Engineering a nanobody against a beta/gamma crystallin

The starting design is a 116-residue nanobody that rests its CDR2 and the adjoining framework against strands of a beta/gamma crystallin from Simplicispira metamorpha.

Target: MLGASAICLGFVSTISNAQTANPGTCEIYRDFDYKGASGNVVGNQQKGDAVIFTDQANAPADLVGFLSNKVGYRVFYDKSWNNSISSVKVAAGCTVELHGSLKMQQGSVMPFKSYTSDTPRFNAADNDKAQMVICRCK

Starting nanobody: QVQLVESGGGLVQPRGSLRLSCAASGFTISTYAMSWYRQAPGKEREMVSTISDDGGFTNYSDSVKGRFTISRDNAKNTVYLHMNSLKPEDTAVYYCNAYIEGEDPWGQGTQVTVSS

Computed backbone of the complex, before any changes:
């Protein structure tokens, strides 16, 4: 049962299965080490899902149109996650992009960080910076 | 006449499971985010979980993540809360809610009691 017994020297912890996100998803967490409230972003439908961390009425229309119509993401909104992510779990084959601005630049958007594997502790430059997240798988 | 009717509560042993249902009438849930809240005696109502209109984004409070799963069936106009590994601390009246502009519909809730 002890999934987290990274302690026995000889076999460093094959507990990793308890650390994986649900297939086809990226999971975001409010605190380090996967603590605090969690959110699950589906990444295996269409091009993936984008969650903008504002109310829908406050999301820039050009950004929404780019994400949904030009690229083909499903777009969702949740202002409670703005500047709040500290750790992520990323299913095999998935990438979670963290975007620090809702302003498009040069006709596109650029993440400040992308992860393809579980990351229990963002460094200070990345912690609590995301204003939008995108999960895309395969 | 927007209404949300919760059901599926009951008395359950620790580590048991329940599935709550929230049937909506007077509107179609397909374009609304839906949520479950709970209120234990003497405590403020707290959010348990939310689900986006297509189900692509779900949230869970720290206290329930890993144990509870929210889902929706837009064709049946219903939202579910699947609760596993129940603890006495989960004892509360559970309410669903829809974020409808100009409305804030609350039903009577459904009581979940986990014996200690």
């Amino acid at each position: 049962m002890l999934g987290a017994s990274a302690i026995c020297l000889g076999f460093v912890s094959t507990i990793s299965n308890a650390q994986t996100a649900n297939p086809g998803t990226c999971e975001i967490y409010r605190d380090f080490d996967y603590k605090g409230a969690s959110g699950n972003v589906v990444g295996n439908q269409q091009k993936g899902d984008a969650v903008i961390f504002t109310d829908q009425a406050n999301a820039p229309a050009d950004l929404v149109g780019f994400l949904s119509n030009k690229v083909g993401y499903r777009v969702f909104y949740d202002k409670s996650w703005n500047n709040s992510i500290s750790s992520v779990k990323v299913a095999a084959g998935c990438t979670v992009e963290l975007h620090g601005s809702l302003k498009m630049q040069q006709g596109s958007v650029m993440p400040f960080k992308s992860y393809t594997s579980d990351t229990p502790r963002f460094n200070a430059a990345d912690n609590d910076k995301a204003q939008m997240v995108i999960c895309r798988c395969k | 006449q927007v209404q949300l009717v919760e059901s599926g509560g009951g008395l359950v042993q620790p580590r048991g499971s329940l599935r709550l249902s929230c049937a909506a009438s007077g509107f179609t849930i397909s374009t609304y985010a839906m949520s479950w809240y709970r209120q234990a005696p003497g405590k403020e109502r707290e959010m348990v979980s939310t689900i986006s209109d297509d189900g692509g984004f779900t949230n869970y409070s720290d206290s329930v993540k890993g144990r509870f799963t929210i889902s929706r069936d837009n064709a049946k106009n219903t939202v579910y809360l699947h609760m596993n590994s129940l603890k006495p601390e989960d004892t509360a009246v559970y309410y669903c809610n829809a974020y409808i502009e100009g409305e804030d519909p609350w039903g009577q809730g459904t009581q979940v009691t986990v014996s200690s």

Residues are numbered sequentially along each chain, not by an antibody scheme. The binder's Gly56, Thr58 and Tyr60 form backbone hydrogen bonds with target Val42, Asn40 and Ser38, respectively. Its Phe57 sits in a largely hydrophobic patch that includes target Ile28, Val41, Val51, Phe76 and Trp81. All structures and outcomes are computed rather than measured, with each mutation judged by how its predicted interface rates.

Mutant 1. The binder receives threonine in place of Asn59, a CDR2 residue that hydrogen-bonds to target Asp78 and Trp81. The mutant ranks far higher and becomes the baseline, the design on which further mutations are made and judged. Thr59 trades those bonds for contact with target Gly39 and Trp81, suggesting that its compact side chain fits better here.

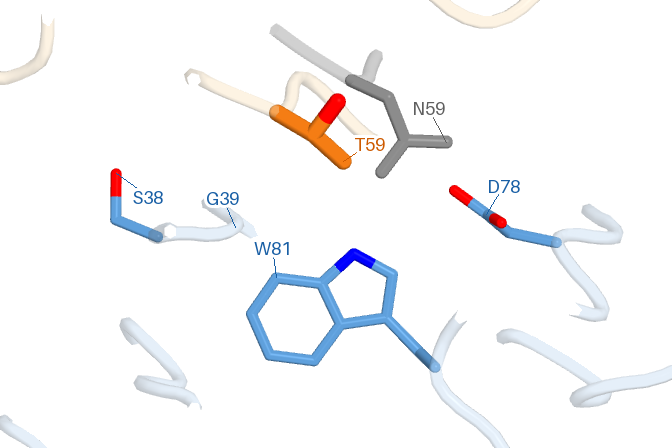
Threonine (orange) in place of Asn59 (gray), with target Ser38, Gly39, Asp78 and Trp81 in blue. Only one of the repeated predictions is pictured each time, with dashes for its possible hydrogen bonds; some don't hold up in repeat predictions, and the text doesn't count them.

Mutant 2. CDR3 takes leucine in place of Tyr99, which has no steady contact with the target. This is predicted to be advantageous and is carried forward. Leucine makes no steady contact either, so the interface offers no explanation.

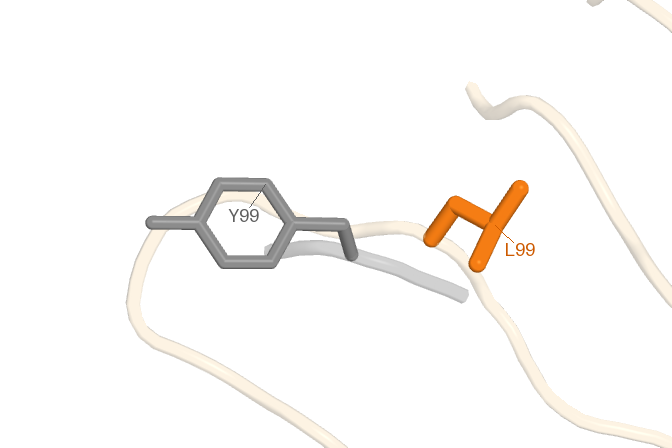
Leucine in place of Tyr99, with no target residue near enough to draw.

Mutant 3. Lysine in place of Glu101 reverses the charge of another CDR3 residue without a lasting target partner. The design ranks lower and is set aside. Lys101 also lacks a partner, and the contacts do not account for the decline.

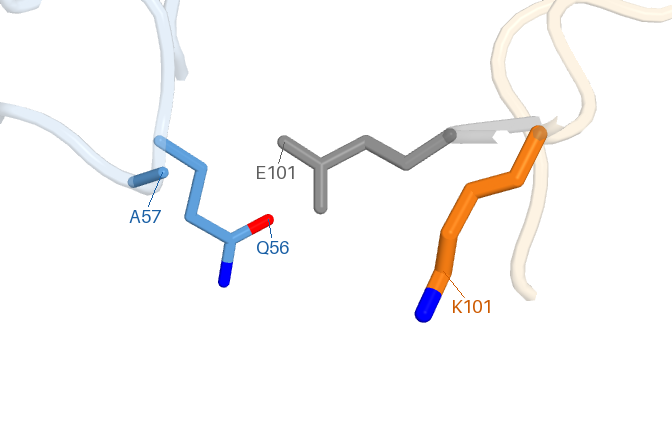
Lysine in place of Glu101, with target Gln56 and Ala57.

Mutant 4. CDR2 receives arginine in place of Gly55, which only grazes target Val42. The mutation is predicted to diminish binding. Arginine likewise only grazes Val42, while the binder's Asp54 gains a backbone hydrogen bond to target Arg74 and its Phe57 loses target Phe76. The long, charged side chain may disturb the loop while adding little itself.

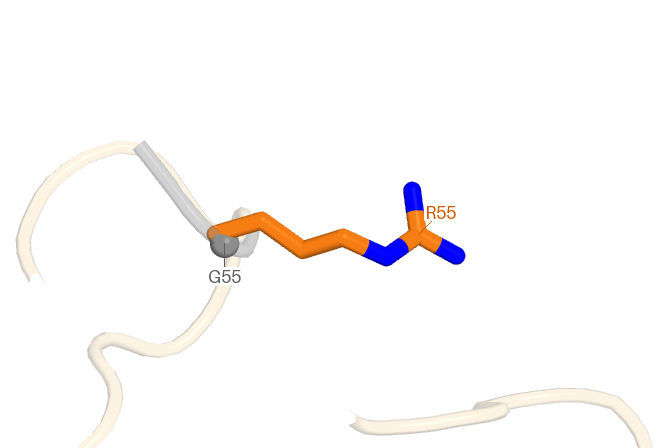
Arginine in place of Gly55, with no target residue within drawing range.

Mutant 5. Lysine goes in place of Ser52, a small CDR2 residue lying against target Phe76. The result ranks far lower. Lys52 forms a salt bridge with target Asp78 and a hydrogen bond to the backbone of target Tyr77, but the binder's Phe57 and Thr59 lose contact with target Phe76 and Trp81, respectively. Accommodating lysine appears to cost more than its polar bonds repay.

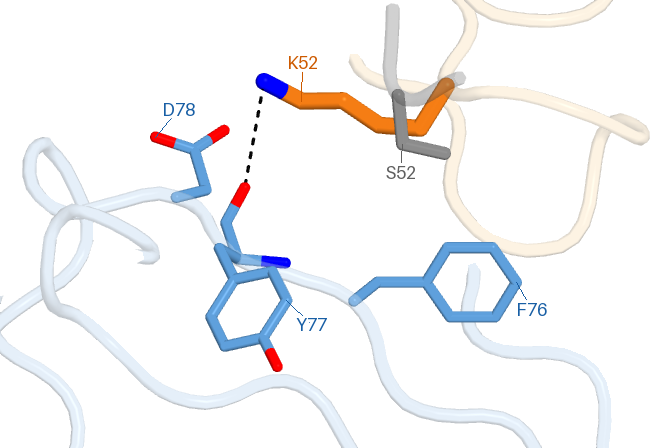
Lysine in place of Ser52, with target Phe76, Tyr77 and Asp78.

Mutant 6. Valine is put in place of Thr58, which holds target Asn40 through both backbone pairing and a further hydrogen bond. This is predicted to be damaging. Only the backbone pairing survives, and nearby binder contacts rearrange. Because valine resembles threonine in shape, the missing hydroxyl is the likely cause.

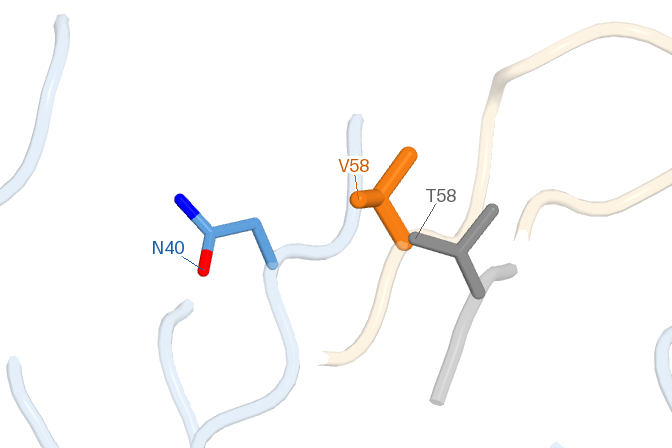
Valine in place of Thr58, with target Asn40.

Mutant 7. Glutamate in place of Asp54 lengthens a CDR2 side chain that rests on target Phe76. The ranking is essentially unchanged, and the baseline stands. Glu54 reaches target Arg74 to form a salt bridge, but the binder's Phe57 loses target Phe76, so gain and loss may cancel.

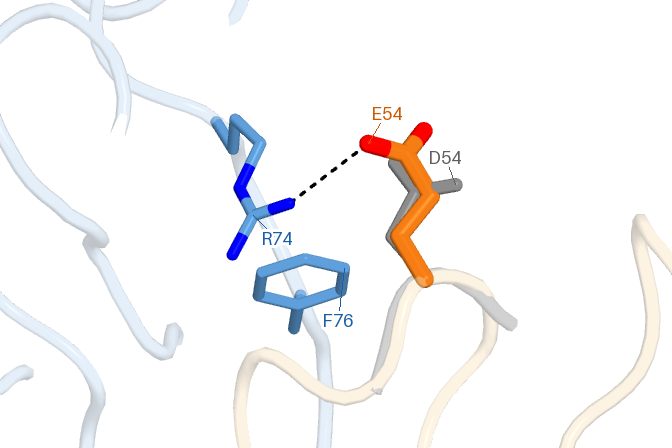
Glutamate in place of Asp54, with target Arg74 and Phe76.

Mutant 8. At the same site against target Phe76, the binder takes proline in place of Asp54. This is predicted to boost binding and sets a new baseline. Pro54 keeps the contact, but the nanobody shifts: its Tyr32 meets target Asp55, and its Ala33 and Thr50 engage target Asp78. Binder Ser52 and Phe57 draw away from Phe76, and binder Gly56 releases target Val42. Proline's restricted backbone may favor this new seating.

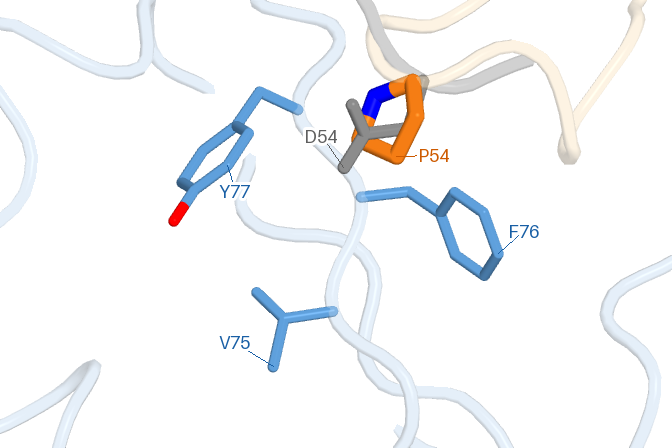
Proline in place of Asp54, with target Val75, Phe76 and Tyr77 and the old binder overlaid on the new pose.

Mutant 9. The binder takes valine in place of Thr31, leucine in place of Gly55 and asparagine in place of Phe57. The original residues respectively contact target Gln56, brush target Phe76 and fill the hydrophobic patch. The combination ranks far lower, and no reliable placement on the target emerges. Losing the aromatic ring is a plausible cause, although the three effects cannot be separated.

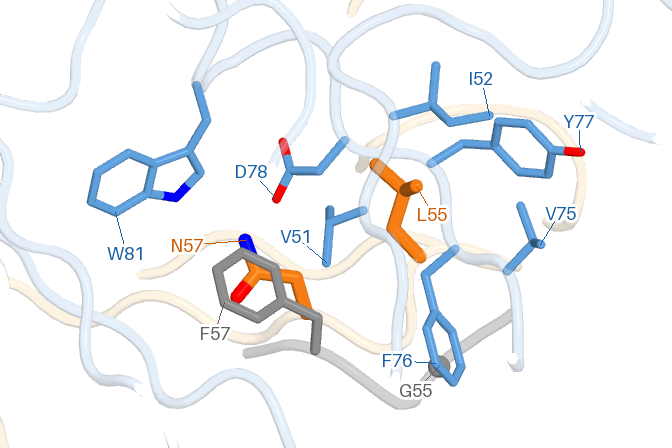
Asparagine in place of Phe57 and leucine in place of Gly55, overlaid on the earlier pose, with target residues including Val51, Phe76 and Trp81.

Mutant 10. This design has aspartate in place of Pro54, tyrosine in place of Phe57 and asparagine in place of Thr59. In the baseline, the proline rests on target Phe76, the phenylalanine occupies the patch, and the threonine contacts target Ala37, Ser38 and Trp81, hydrogen-bonding to the last. The set is predicted to be severely damaging. Both Tyr57 and Asn59 bond to target Asp78, and Asp54 forms a salt bridge with target Arg74, yet the nanobody shifts and loses the contacts gained in mutant 8. No single mutation can be blamed from this result.

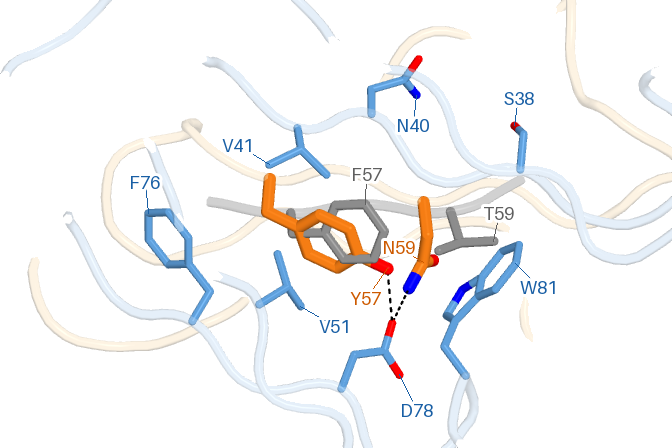
Tyrosine in place of Phe57 and asparagine in place of Thr59, with target residues including Val41, Asp78 and Trp81.

Mutant 11. Tyrosine in place of Phe57, the ring in the hydrophobic patch, is now the only mutation. It ranks lower than the baseline. Tyr57 hydrogen-bonds to target Asp78 but leaves target Ile28, Gly39, Asn40 and Trp81 as the pose shifts. The hydroxyl probably needs a polar partner and draws the ring from its seat.

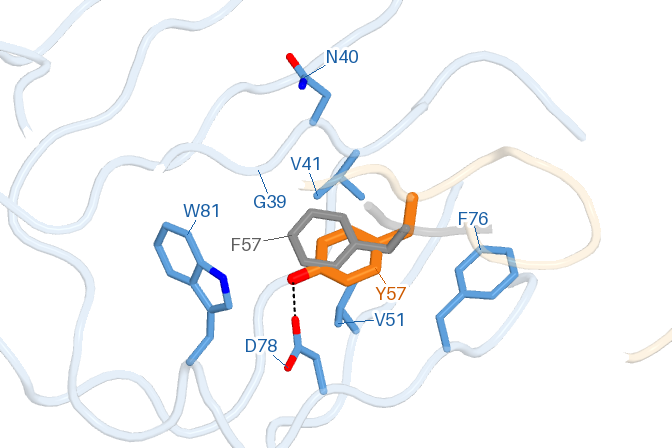
Tyrosine in place of Phe57, with target residues including Val41, Val51, Phe76 and Asp78.

Mutant 12. Asparagine in place of Thr59, which lies against target Ala37, Ser38 and Trp81, is also tested alone. Predicted binding diminishes sharply. The nanobody moves, Asn59 instead meets target Gln56, Val75 and Tyr77, and the contacts gained in mutant 8 disappear. Together with mutant 1, this suggests that threonine suits the site beside Trp81 in either pose.

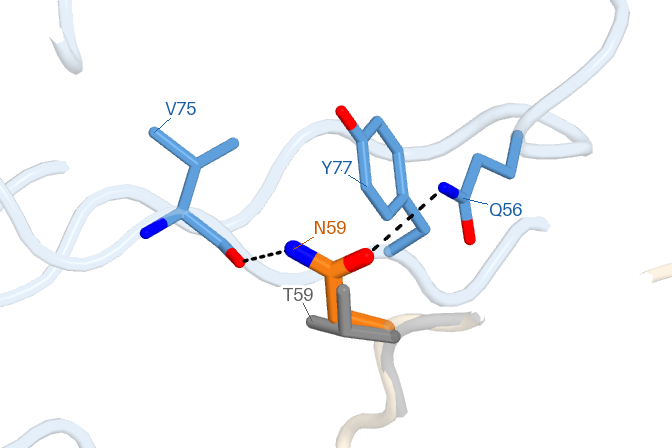
Asparagine in place of Thr59, with target Gln56, Val75 and Tyr77 and the old binder overlaid on the new pose.

Mutant 13. Aspartate goes in place of Ser52, which now only skims target Phe76, Tyr77 and Asp78. The mutant ranks far lower. Asp52 lies against Phe76, but the pose shifts and again sheds the gains of mutant 8. Repulsion from target Asp78 may contribute, though the result with lysine suggests a broader need for a small, neutral residue.

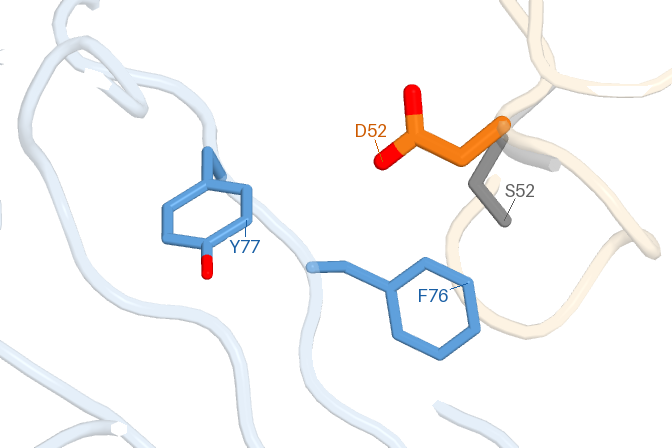
Aspartate in place of Ser52, with target Phe76 and Tyr77 and the old binder overlaid on the new pose.

Mutant 14. The binder takes threonine in place of Asp53, serine in place of Gly55 and methionine in place of Ile100. Beforehand, the aspartate pairs backbones with target Tyr77, the glycine brushes target Phe76, and the isoleucine has no steady contact. The trio ranks higher and becomes the baseline. Thr53 keeps the backbone bond and also nestles against Tyr77, Ser55 still brushes Phe76, and Met100 just reaches target Lys79. The added packing may help, but credit belongs to the set.

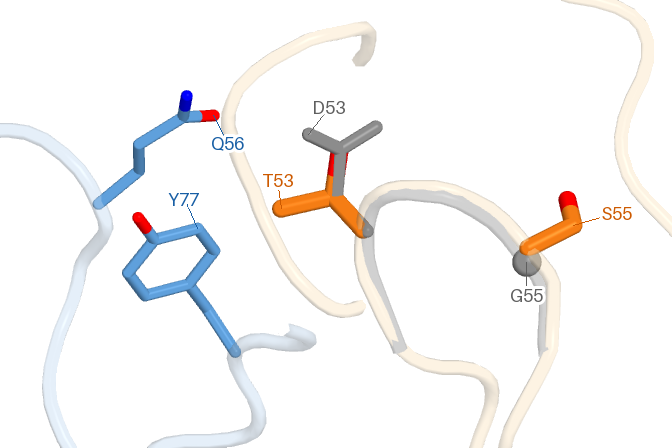
Threonine in place of Asp53 and serine in place of Gly55, with target Gln56 and Tyr77.

Mutant 15. Valine in place of Thr59 exchanges a hydroxyl for a methyl group beside target Ser38 and Trp81. The mutation is predicted to diminish binding greatly, and the nanobody can no longer be placed with confidence. Shape alone seems insufficient: the hydroxyl, which bonds to Trp81 in the preceding baseline, probably matters too.

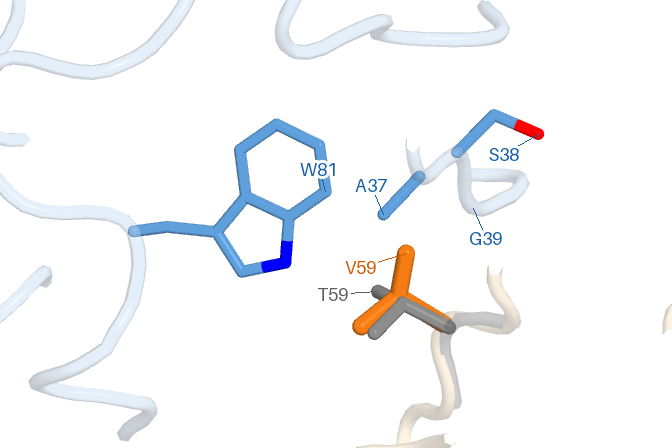
Valine in place of Thr59, overlaid on the earlier pose, with target Ala37, Ser38, Gly39 and Trp81.

Mutant 16. CDR2 receives isoleucine in place of Thr50, a hydrogen-bond partner of target Asp78. This is predicted to be tolerated, with no clear gain, and is not kept. Ile50 loses the bond and lightly touches target Arg30, Asp78 and Ser80, while a backbone bond to target Lys79 passes from binder Leu99 to Met100. The threonine's bond appears dispensable.

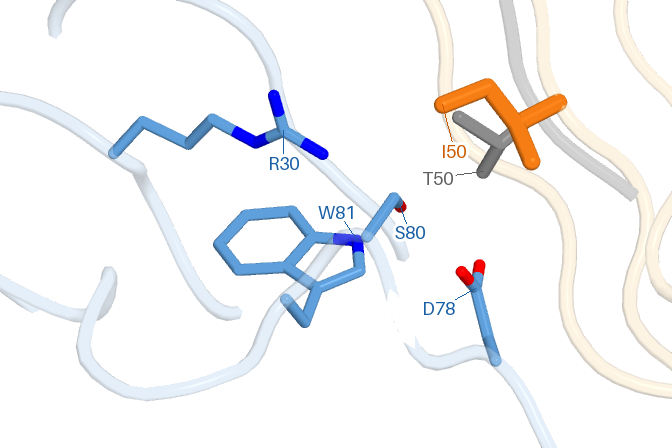
Isoleucine in place of Thr50, with target Arg30, Asp78, Ser80 and Trp81.

Mutant 17. CDR1 takes tryptophan in place of Tyr32, which now scarcely reaches target Asp55. The mutant ranks about level, so the baseline stays. The larger ring settles against Asp55, but binder Thr59 and Leu99 lose contact with target Ser38 and Ser80, respectively, perhaps offsetting the gain.

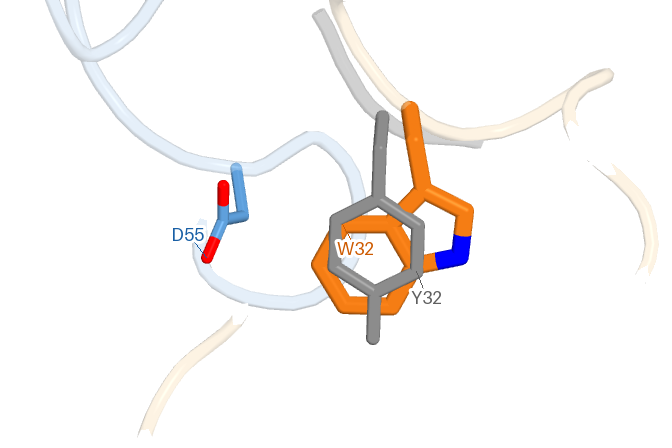
Tryptophan in place of Tyr32, with target Asp55.

The best design overall is mutant 14, which carries Thr53, Pro54, Ser55, Thr59, Leu99 and Met100. It ranks far higher than the start, and its interface is predicted with confidence.

Final nanobody: QVQLVESGGGLVQPRGSLRLSCAASGFTISTYAMSWYRQAPGKEREMVSTISTPSGFTTYSDSVKGRFTISRDNAKNTVYLHMNSLKPEDTAVYYCNALMEGEDPWGQGTQVTVSS

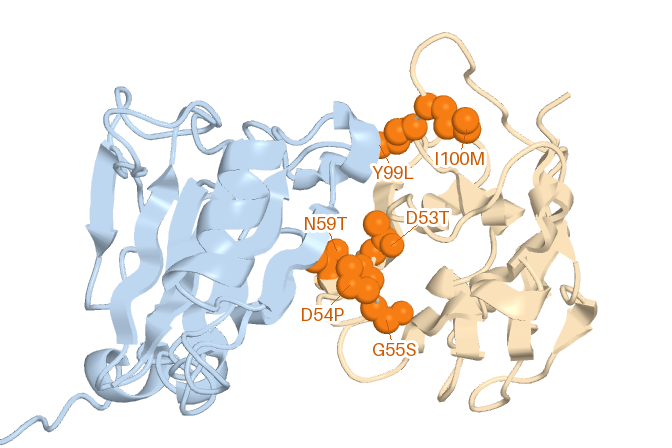
The final complex, with the target pale blue, the binder pale orange and side chains that differ from the start as orange spheres.

The predictions favor a binder anchored by CDR2. Position 57 suits phenylalanine, whose nonpolar ring sits among target Ile28, Val41, Val51 and Trp81. Position 59 calls for threonine, apparently for both its shape and its hydroxyl, while proline is preferred at 54, serine at 52 and threonine at 58. Binder Thr53 and Tyr60 add backbone pairing with target Tyr77 and Ser38, supported by framework contacts and by Leu99 beside target Lys79 and Ser80. Binder positions 32 and 50 allow some latitude.

The predictions disfavor charge at binder position 52, arginine at 55, tyrosine at 57, valine at 58, asparagine or valine at 59, and lysine at 101. On this surface, they favor preserving the fit around the target's aromatic residues over adding a salt bridge that disturbs it.